The binder covers a patch of helix, strand and loop on a DNA-binding MarR family transcriptional regulator from Rhodobacterales. The strands expose nonpolar side chains, the helices beside them mix polar and nonpolar groups, and an adjoining loop is rich in positive charge.

Target sequence: MADPKFTEQLGYLIARANRLIEDDLARRLSANGIAIEQYRVLKSLEEEGPLPMGRLAERVLVEPATLTKIIDRMVRETLVFRVPDEKDRRKVRVALSTAGVAMCRQLEEIGDDHERHISDTLGADHLGDVRRILSDLGA

The starting design is a 65-residue minibinder with an acidic N-terminal tail and two helices that lie against this patch.

Starting sequence: EDEEDEEDEEDEDETEEERMIRFLKRNKRLVKEILAEGSPNVPDSELEALIQIYEDMLEYYESLQ

Backbone model:
């Protein structure tokens, strides 16, 4: 399209789609008292183990200062703790507590259900293409 | 609930060692408060082990001063 309407621009479509997807996930997480950013922290640490704040901020998709506030709240909720790195004591990592590990297990079906809902909404035939295109765009 | 005042302000003249000491003291205090209040989700032994890690690291860093 040589001159699409504003609401047909790819940036707009992606932003709108993201808003809808995040609203659905946030709704599903609310019963466990978990915000979407906290969910991303839990999943990142579950998959990669303890992470430095900078790496975690990148994975959660927030600015470092914003992540600091999120982690402070999660420490008070005893879901994570800040620990010195075992191999470089000058570095700090965020790690799951045993409660954080338990929360990850509680949230597993919510994550699966959310992904299944998206798949059903988009149609299975398109989901693979959408994942590939979006992954390539973010590379 | 904007908790902007929870963010540590960085001292421009602070060394890495001084920053780590401040970090360890802050986090030790926080975990001790959690232990004293009691957490239904985390055993006391986990909190006590974490406090010991902070204390061991503090002993190391303070010896460098």
């Amino acid at each position: 399209m040589a001159d699409p309407k504003f609401t047909e621009q790819l940036g707009y479509l992606i932003a709108r789609a993201n808003r809808l997807i995040e609203d659905d996930l946030a709704r599903r997480l609310s019963a466990n008292g978990i915000a979407i950013e906290q969910y991303r922290v839990l999943k990142s640490l579950e998959e990669e183990g303890p992470l430095p704040m900078g790496r975690l901020a990148e994975r959660v998709l927030v600015e470092p200062a914003t992540l600091t506030k999120i982690i402070d709240r999660m420490v008070r909720e005893t879901l994570v703790f800040r620990v010195p790195d075992e191999k470089d004591r000058r570095k700090v990592r965020v790690a799951l507590s045993t409660a954080g590990v338990a929360m990850c297990r509680q949230l597993e079906e919510i994550g699966d259900d959310h992904e299944r809902h998206i798949s059903d909404t988009l149609g299975a035939d398109h989901l693979g293409d959408v994942r590939r295109i979006l992954s390539d765009l973010g590379a | 609930e904007d908790e902007e005042d929870e963010e540590d302000e960085e001292d421009e003249d602070e060394t890495e060692e001084e920053r780590m000491i401040r970090f360890l003291k802050r986090n030790k205090r926080l975990v001790k408060e959690i232990l004293a209040e009691g957490s239904p989700n985390v055993p006391d032994s986990e909190l006590e082990a974490l406090i010991q890690i902070y204390e061991d690291m503090l002993e190391y860093y303070e010896s460098l001063q």

Every statement about binding here comes from a calculation on a predicted interface, so neither the structures nor the outcomes are measured. Each trial is built on the current lead and compared with it, beginning with the starting design.

The first trial puts glutamate in place of Met20, which sits in the binder's first helix against the target's Arg90 and Val92. The variant is predicted to bind far more weakly, and it cannot be placed reliably on the target. Although a nearby arginine might seem to invite an acid, the likely need here is nonpolar contact with the valine and the arginine's hydrocarbon stem.

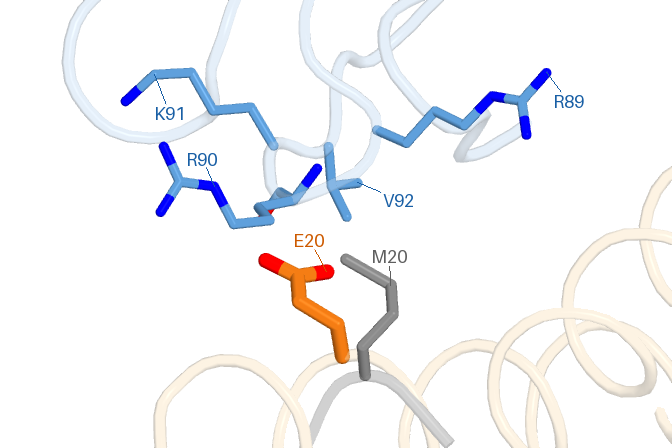
Glutamate in place of Met20 is overlaid on the earlier pose near target Arg89, Arg90, Lys91 and Val92, with the old side chain gray, the new one orange and target residues blue. Throughout, dashed lines are the polar contacts of just the one model drawn; the text follows the consensus of the predictions, so the two can differ.

The second trial tries arginine in place of Leu47, a residue of the second helix that rests on the target's Phe81. Predicted binding is much weaker. No dependable arrangement of the complex emerges, plausibly because a charged group must give up water to occupy the leucine's place against the aromatic ring.

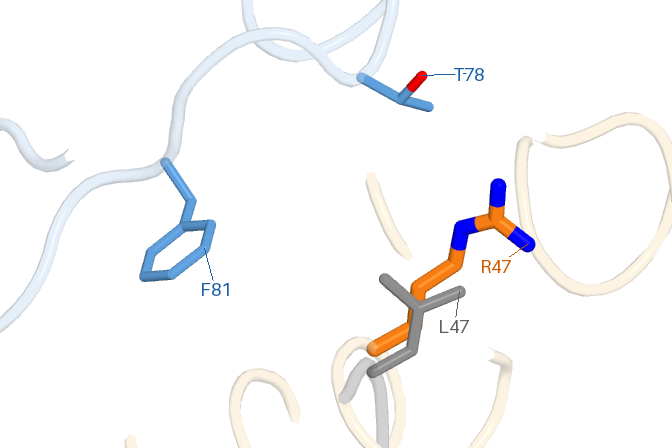
Arginine in place of Leu47 is shown with target Thr78 and Phe81.

Next comes glutamine in place of Glu3, a tail residue with no stable contact on the target. Predicted binding is about the same, and the starting design remains the current lead. The glutamine finds no lasting partner either. Elsewhere, binder Asn27 gains a hydrogen bond to target Arg82, without evident benefit.

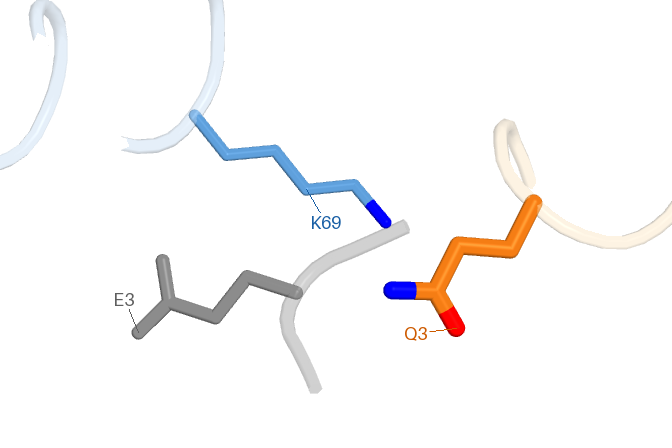
Glutamine in place of Glu3 is shown near target Lys69, with the old binder overlaid on the new pose.

The fourth trial places tryptophan at binder position 47, in place of the leucine that lies against target Phe81. This design is predicted to bind far more weakly and has no trustworthy pose. Tryptophan is largely nonpolar, so charge cannot explain both results at this position. Like arginine, it is larger than leucine, which suggests that space is limited.

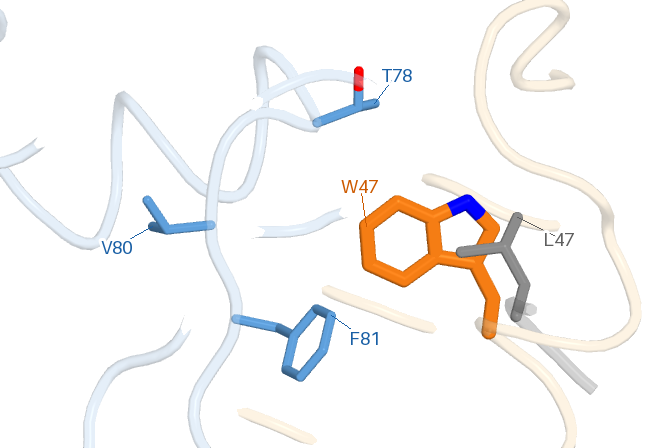
Tryptophan in place of Leu47 is shown with target Thr78, Val80 and Phe81.

The fifth trial combines tyrosine in place of Glu4 with leucine in place of Asn27. The tail glutamate has no regular partner, while the asparagine, in the first helix, lies against target Arg82. Together they weaken predicted binding greatly, leaving the binder's placement uncertain. Losing a polar amide beside the arginine is a reasonable explanation, but neither substitution is tested alone.

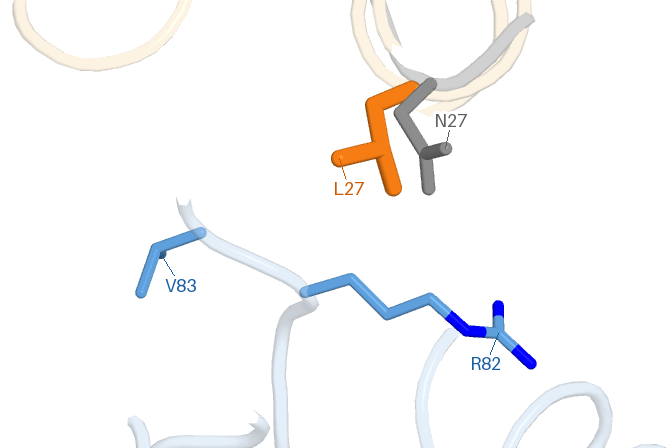
Leucine in place of Asn27 is overlaid on the earlier pose beside target Arg82 and Val83.

The sixth trial introduces asparagine in place of Val31, which meets target Phe81 from the binder's first helix. The result is predicted to bind much more weakly, with no well-defined pose. Asparagine is close to valine in size, so polarity is the likelier cause: the phenyl ring offers its amide no good hydrogen-bonding partner.

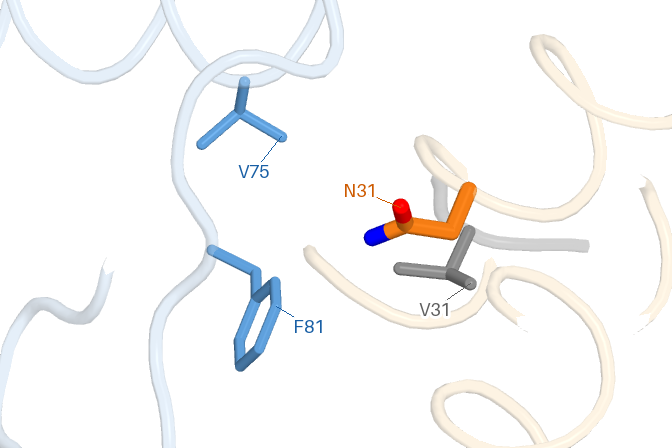
Asparagine in place of Val31 is shown with target Val75 and Phe81.

The seventh trial puts methionine in place of Leu30, a first-helix residue touching target Val75. The variant is predicted to bind more tightly and becomes the current lead. Met30 keeps the valine contact and also reaches target Asp72, so its longer, unbranched chain may follow the target helix more closely. Binder Asn27 also gains a hydrogen bond to target Arg82, though the same bond brings no advantage in the third trial.

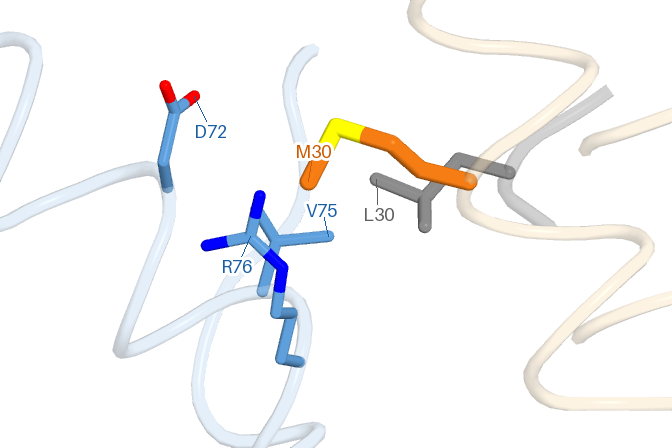
Methionine in place of Leu30 is shown with target Asp72, Val75 and Arg76.

With Met30 retained, the eighth trial tests valine in place of Phe23, whose ring extends from the first helix onto target Arg82 and Val92. Tighter binding is predicted, and this design takes over as the current lead. The valine only grazes Arg82. Binder Asn27 and Tyr54 now lie against that arginine, and binder Tyr60 meets target Arg90, while the binder's Met20, Val42 and Glu46 lose packing against the target's Arg90, Ala99 and Thr98, respectively. Removing the ring may let the helices settle around Arg82, although such mixed changes give no firm explanation.

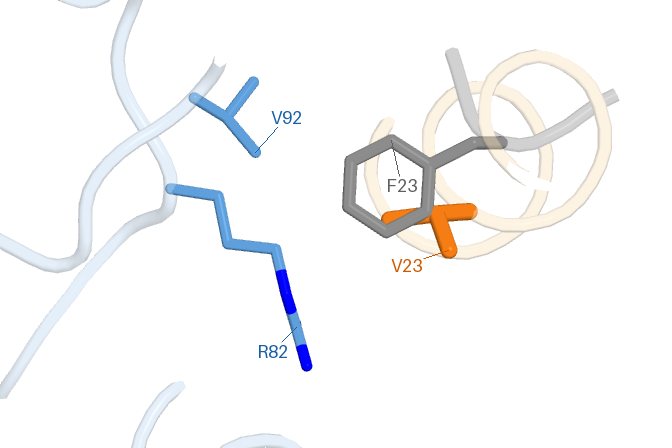
Valine in place of Phe23 is shown with target Arg82 and Val92.

The ninth trial has tyrosine in place of Met20, which in the current lead rests on target Val92. It is predicted to bind far more weakly. The tyrosine lies against target Lys91 instead; binder Tyr54 loses its packing on target Arg82, and binder Met57 gains contact with target Arg89. Together with the glutamate result, this suggests that the site suits a flexible, nonpolar chain able to fit against the valine.

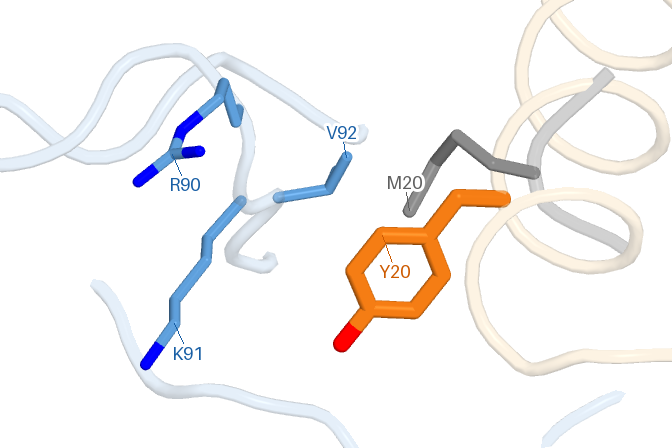
Tyrosine in place of Met20 is shown with target Arg90, Lys91 and Val92.

The tenth trial sets aspartate in place of Met30, which now spans target Asp72, Val75 and Arg76. Predicted binding weakens sharply. The aspartate makes only glancing contact with Val75 and Arg76. It probably lacks the nonpolar surface that both leucine and methionine supply, and its charge may be repelled by Asp72.

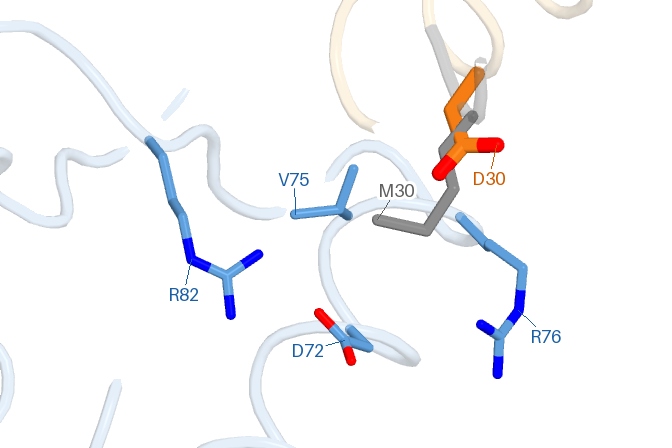
Aspartate in place of Met30 is shown with target Asp72, Val75, Arg76 and Arg82.

The eleventh trial pairs tyrosine in place of Leu24 with tryptophan in place of Tyr61. The leucine, in the first helix, just brushes target Val92; Tyr61, in the second, lies on target Arg90 and hydrogen-bonds to its backbone. This variant is predicted to bind more tightly, and both substitutions join Val23 and Met30 in the current lead.

Binder Tyr24 now rests on target Pro84, and Trp61 covers target Arg89 and Arg90 without the old hydrogen bond. The binder's Arg19 bonds to the Arg90 backbone instead, and its Glu16 and Met20 gain packing on that arginine as Tyr60 loses it. Aromatic rings stack well against proline and arginine, so either substitution could help, but their contributions cannot be separated.

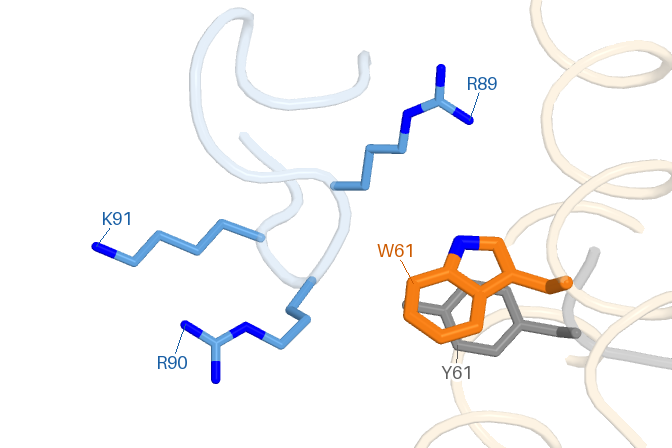
Tryptophan in place of Tyr61 is shown with target Arg89, Arg90 and Lys91.

The twelfth trial uses serine in place of Asp56, a second-helix residue with no persistent target contact. Predicted binding hardly moves, and the substitution is not kept. The serine is likewise unengaged. Packing of binder Met30 on target Asp72 and of binder Tyr54 on target Arg82 drops away, suggesting that neither contact is decisive alone.

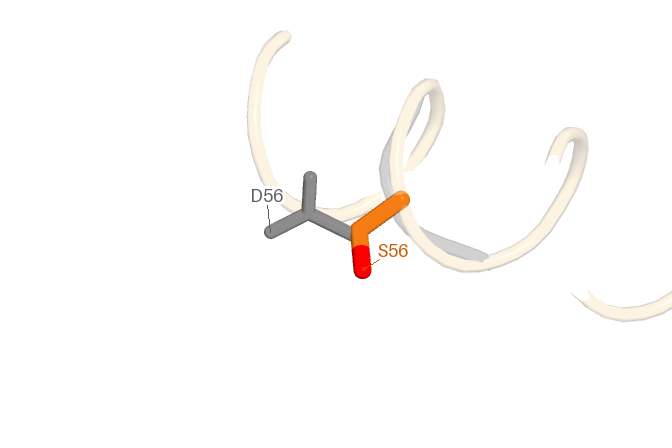
Serine in place of Asp56 is shown with no target residue near enough to draw.

The thirteenth trial brings serine in place of Glu6 and glutamate in place of Met57. The tail residue has no steady partner, while the methionine reaches from the second helix to target Pro84 and Arg89. The design is predicted to bind about as tightly as the current lead, which stays. Ser6 skims target Ala65 and Thr68, and Glu57 preserves the methionine's contacts while adding a salt bridge to Arg89. The cost of shedding water may offset that attraction, though the paired substitutions could also mask each other.

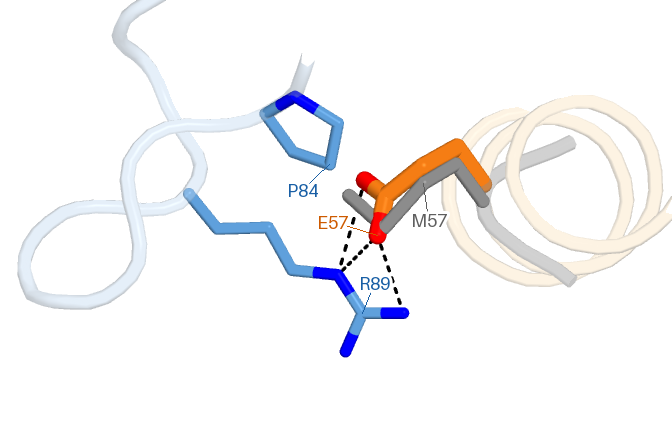
Glutamate in place of Met57 is shown with target Pro84 and Arg89.

The fourteenth trial puts tryptophan in place of Glu33, which forms a salt bridge from the first helix to target Arg76. Predicted binding is essentially unchanged, so glutamate stays. The tryptophan finds no lasting contact. Binder Asp5 pairs with target Lys69, while binder Arg19 loses its bond to target Arg90 and binder Met30 its packing on target Asp72. The original salt bridge may contribute little, or the new one may compensate.

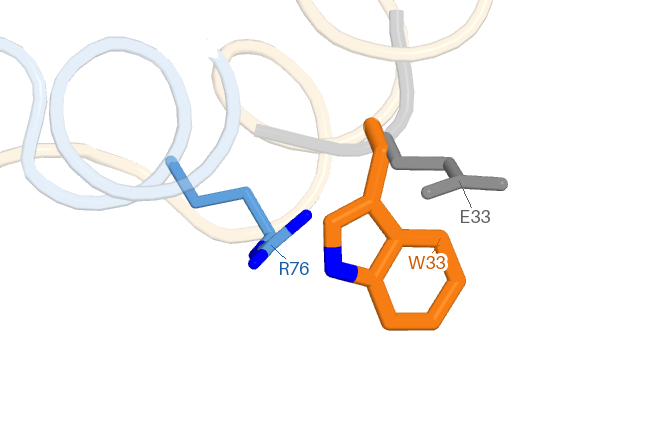
Tryptophan in place of Glu33 is shown with target Arg76.

The fifteenth trial tests leucine in place of Asn41, in the loop between the binder's helices, where it lightly touches target Glu77, Thr78, Thr98 and Ala99. The prediction is for similar binding, and the current lead stands. Leucine stays just as peripheral to those residues, probably burying too little surface to matter. Binder Tyr24 also loses its packing on target Pro84.

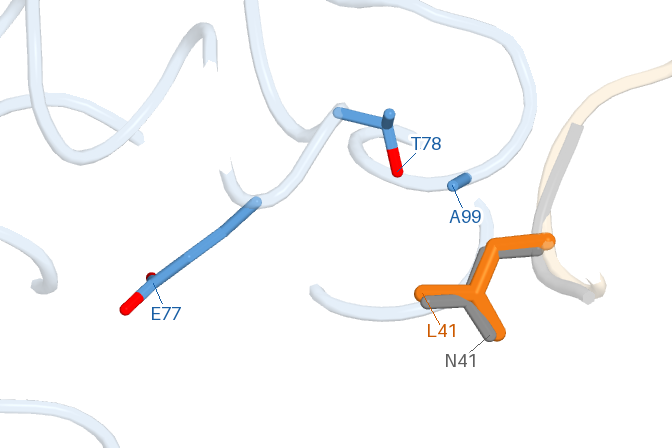
Leucine in place of Asn41 is shown with target Glu77, Thr78 and Ala99.

The sixteenth trial combines leucine in place of Asn41, at that same rim, with alanine in place of Glu59, a second-helix residue without a regular target partner. Predicted binding stays level, and neither is kept. The leucine brushes target Thr78, Thr98 and Ala99, the alanine remains unengaged, and binder Met30 loses its packing on target Asp72. Both substituted positions seem to lie outside the main interface.

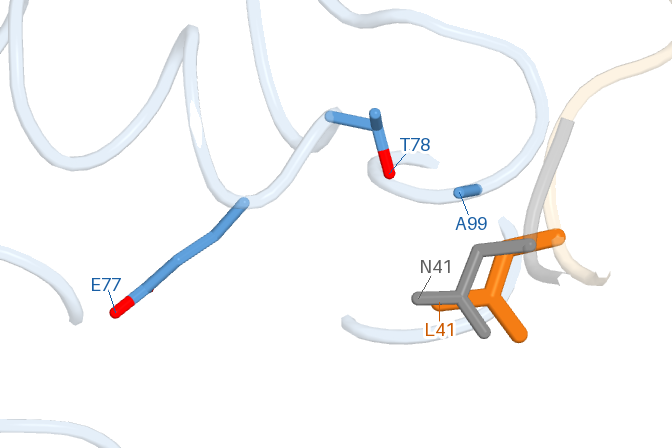
Leucine in place of Asn41, from the paired variant, is shown with target Glu77, Thr78 and Ala99.

The seventeenth trial tries aspartate in place of Glu16, which meets target Arg90 from the first helix. The variant is predicted to bind about equally well and is not adopted. The shorter acid still reaches the arginine, so exact length appears unimportant here, even though binder Met20 loses its packing on target Val92.

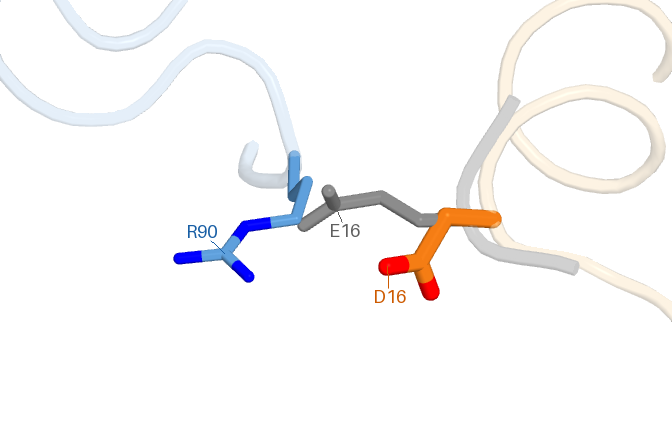
Aspartate in place of Glu16 is shown with target Arg90.

The eighteenth trial introduces tyrosine in place of Leu50, which rests on target Phe81 from the second helix. No appreciable change in binding is predicted, and leucine is retained. The tyrosine keeps that contact and extends to target Val83, while binder Tyr24 loses its packing on target Pro84. There appears to be room for a ring, with the gain and loss perhaps cancelling.

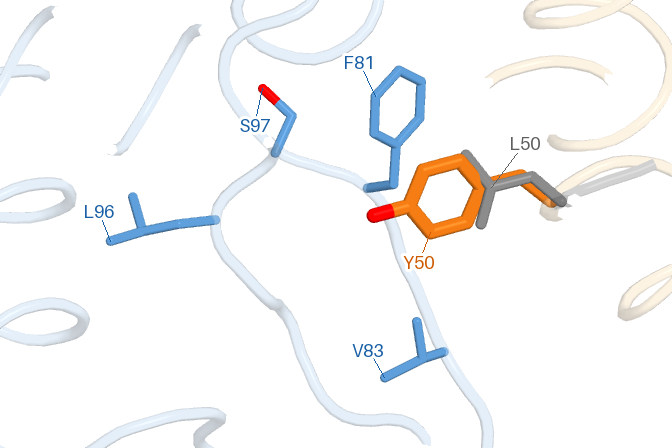
Tyrosine in place of Leu50 is shown with target Phe81, Val83, Leu96 and Ser97.

The best design overall comes from the eleventh trial and carries Val23, Tyr24, Met30 and Trp61. It is predicted to bind far more tightly than the starting design, and its interface is modelled with confidence.

Final sequence: EDEEDEEDEEDEDETEEERMIRVYKRNKRMVKEILAEGSPNVPDSELEALIQIYEDMLEYWESLQ

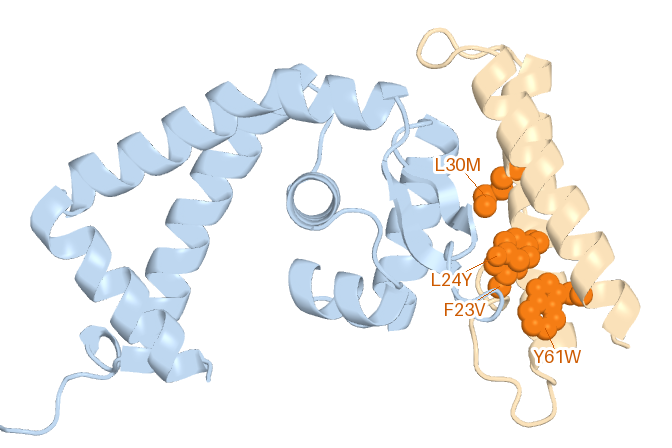
The whole final complex is shown with the target pale blue, the binder pale orange and the side chains that differ from the start as orange spheres.

For this target, the predictions favor a closely fitted nonpolar core around its Phe81, supplied by binder Val31, Leu47 and Leu50, with room for tyrosine at position 50. They favor methionine at binder position 20, against target Arg90 and Val92, and at position 30, along target Asp72, Val75 and Arg76. Near target Arg82, valine is preferred to phenylalanine at binder position 23. Aromatic residues at binder positions 24 and 61, facing target Pro84 and the basic loop, are favored as a pair. The final model also has hydrogen bonds from binder Asn27 and Tyr54 to target Arg82 and from binder Glu46 to target Thr98, though no trial isolates their value.

The predictions argue against glutamate or tyrosine at binder position 20, aspartate at 30, asparagine at 31, arginine or tryptophan at 47 and, less certainly, leucine at 27. Adding a salt bridge or altering the connecting loop brings no predicted gain in these trials. Despite the target's many charges, the predictions chiefly favor nonpolar side chains sized to fit its surface.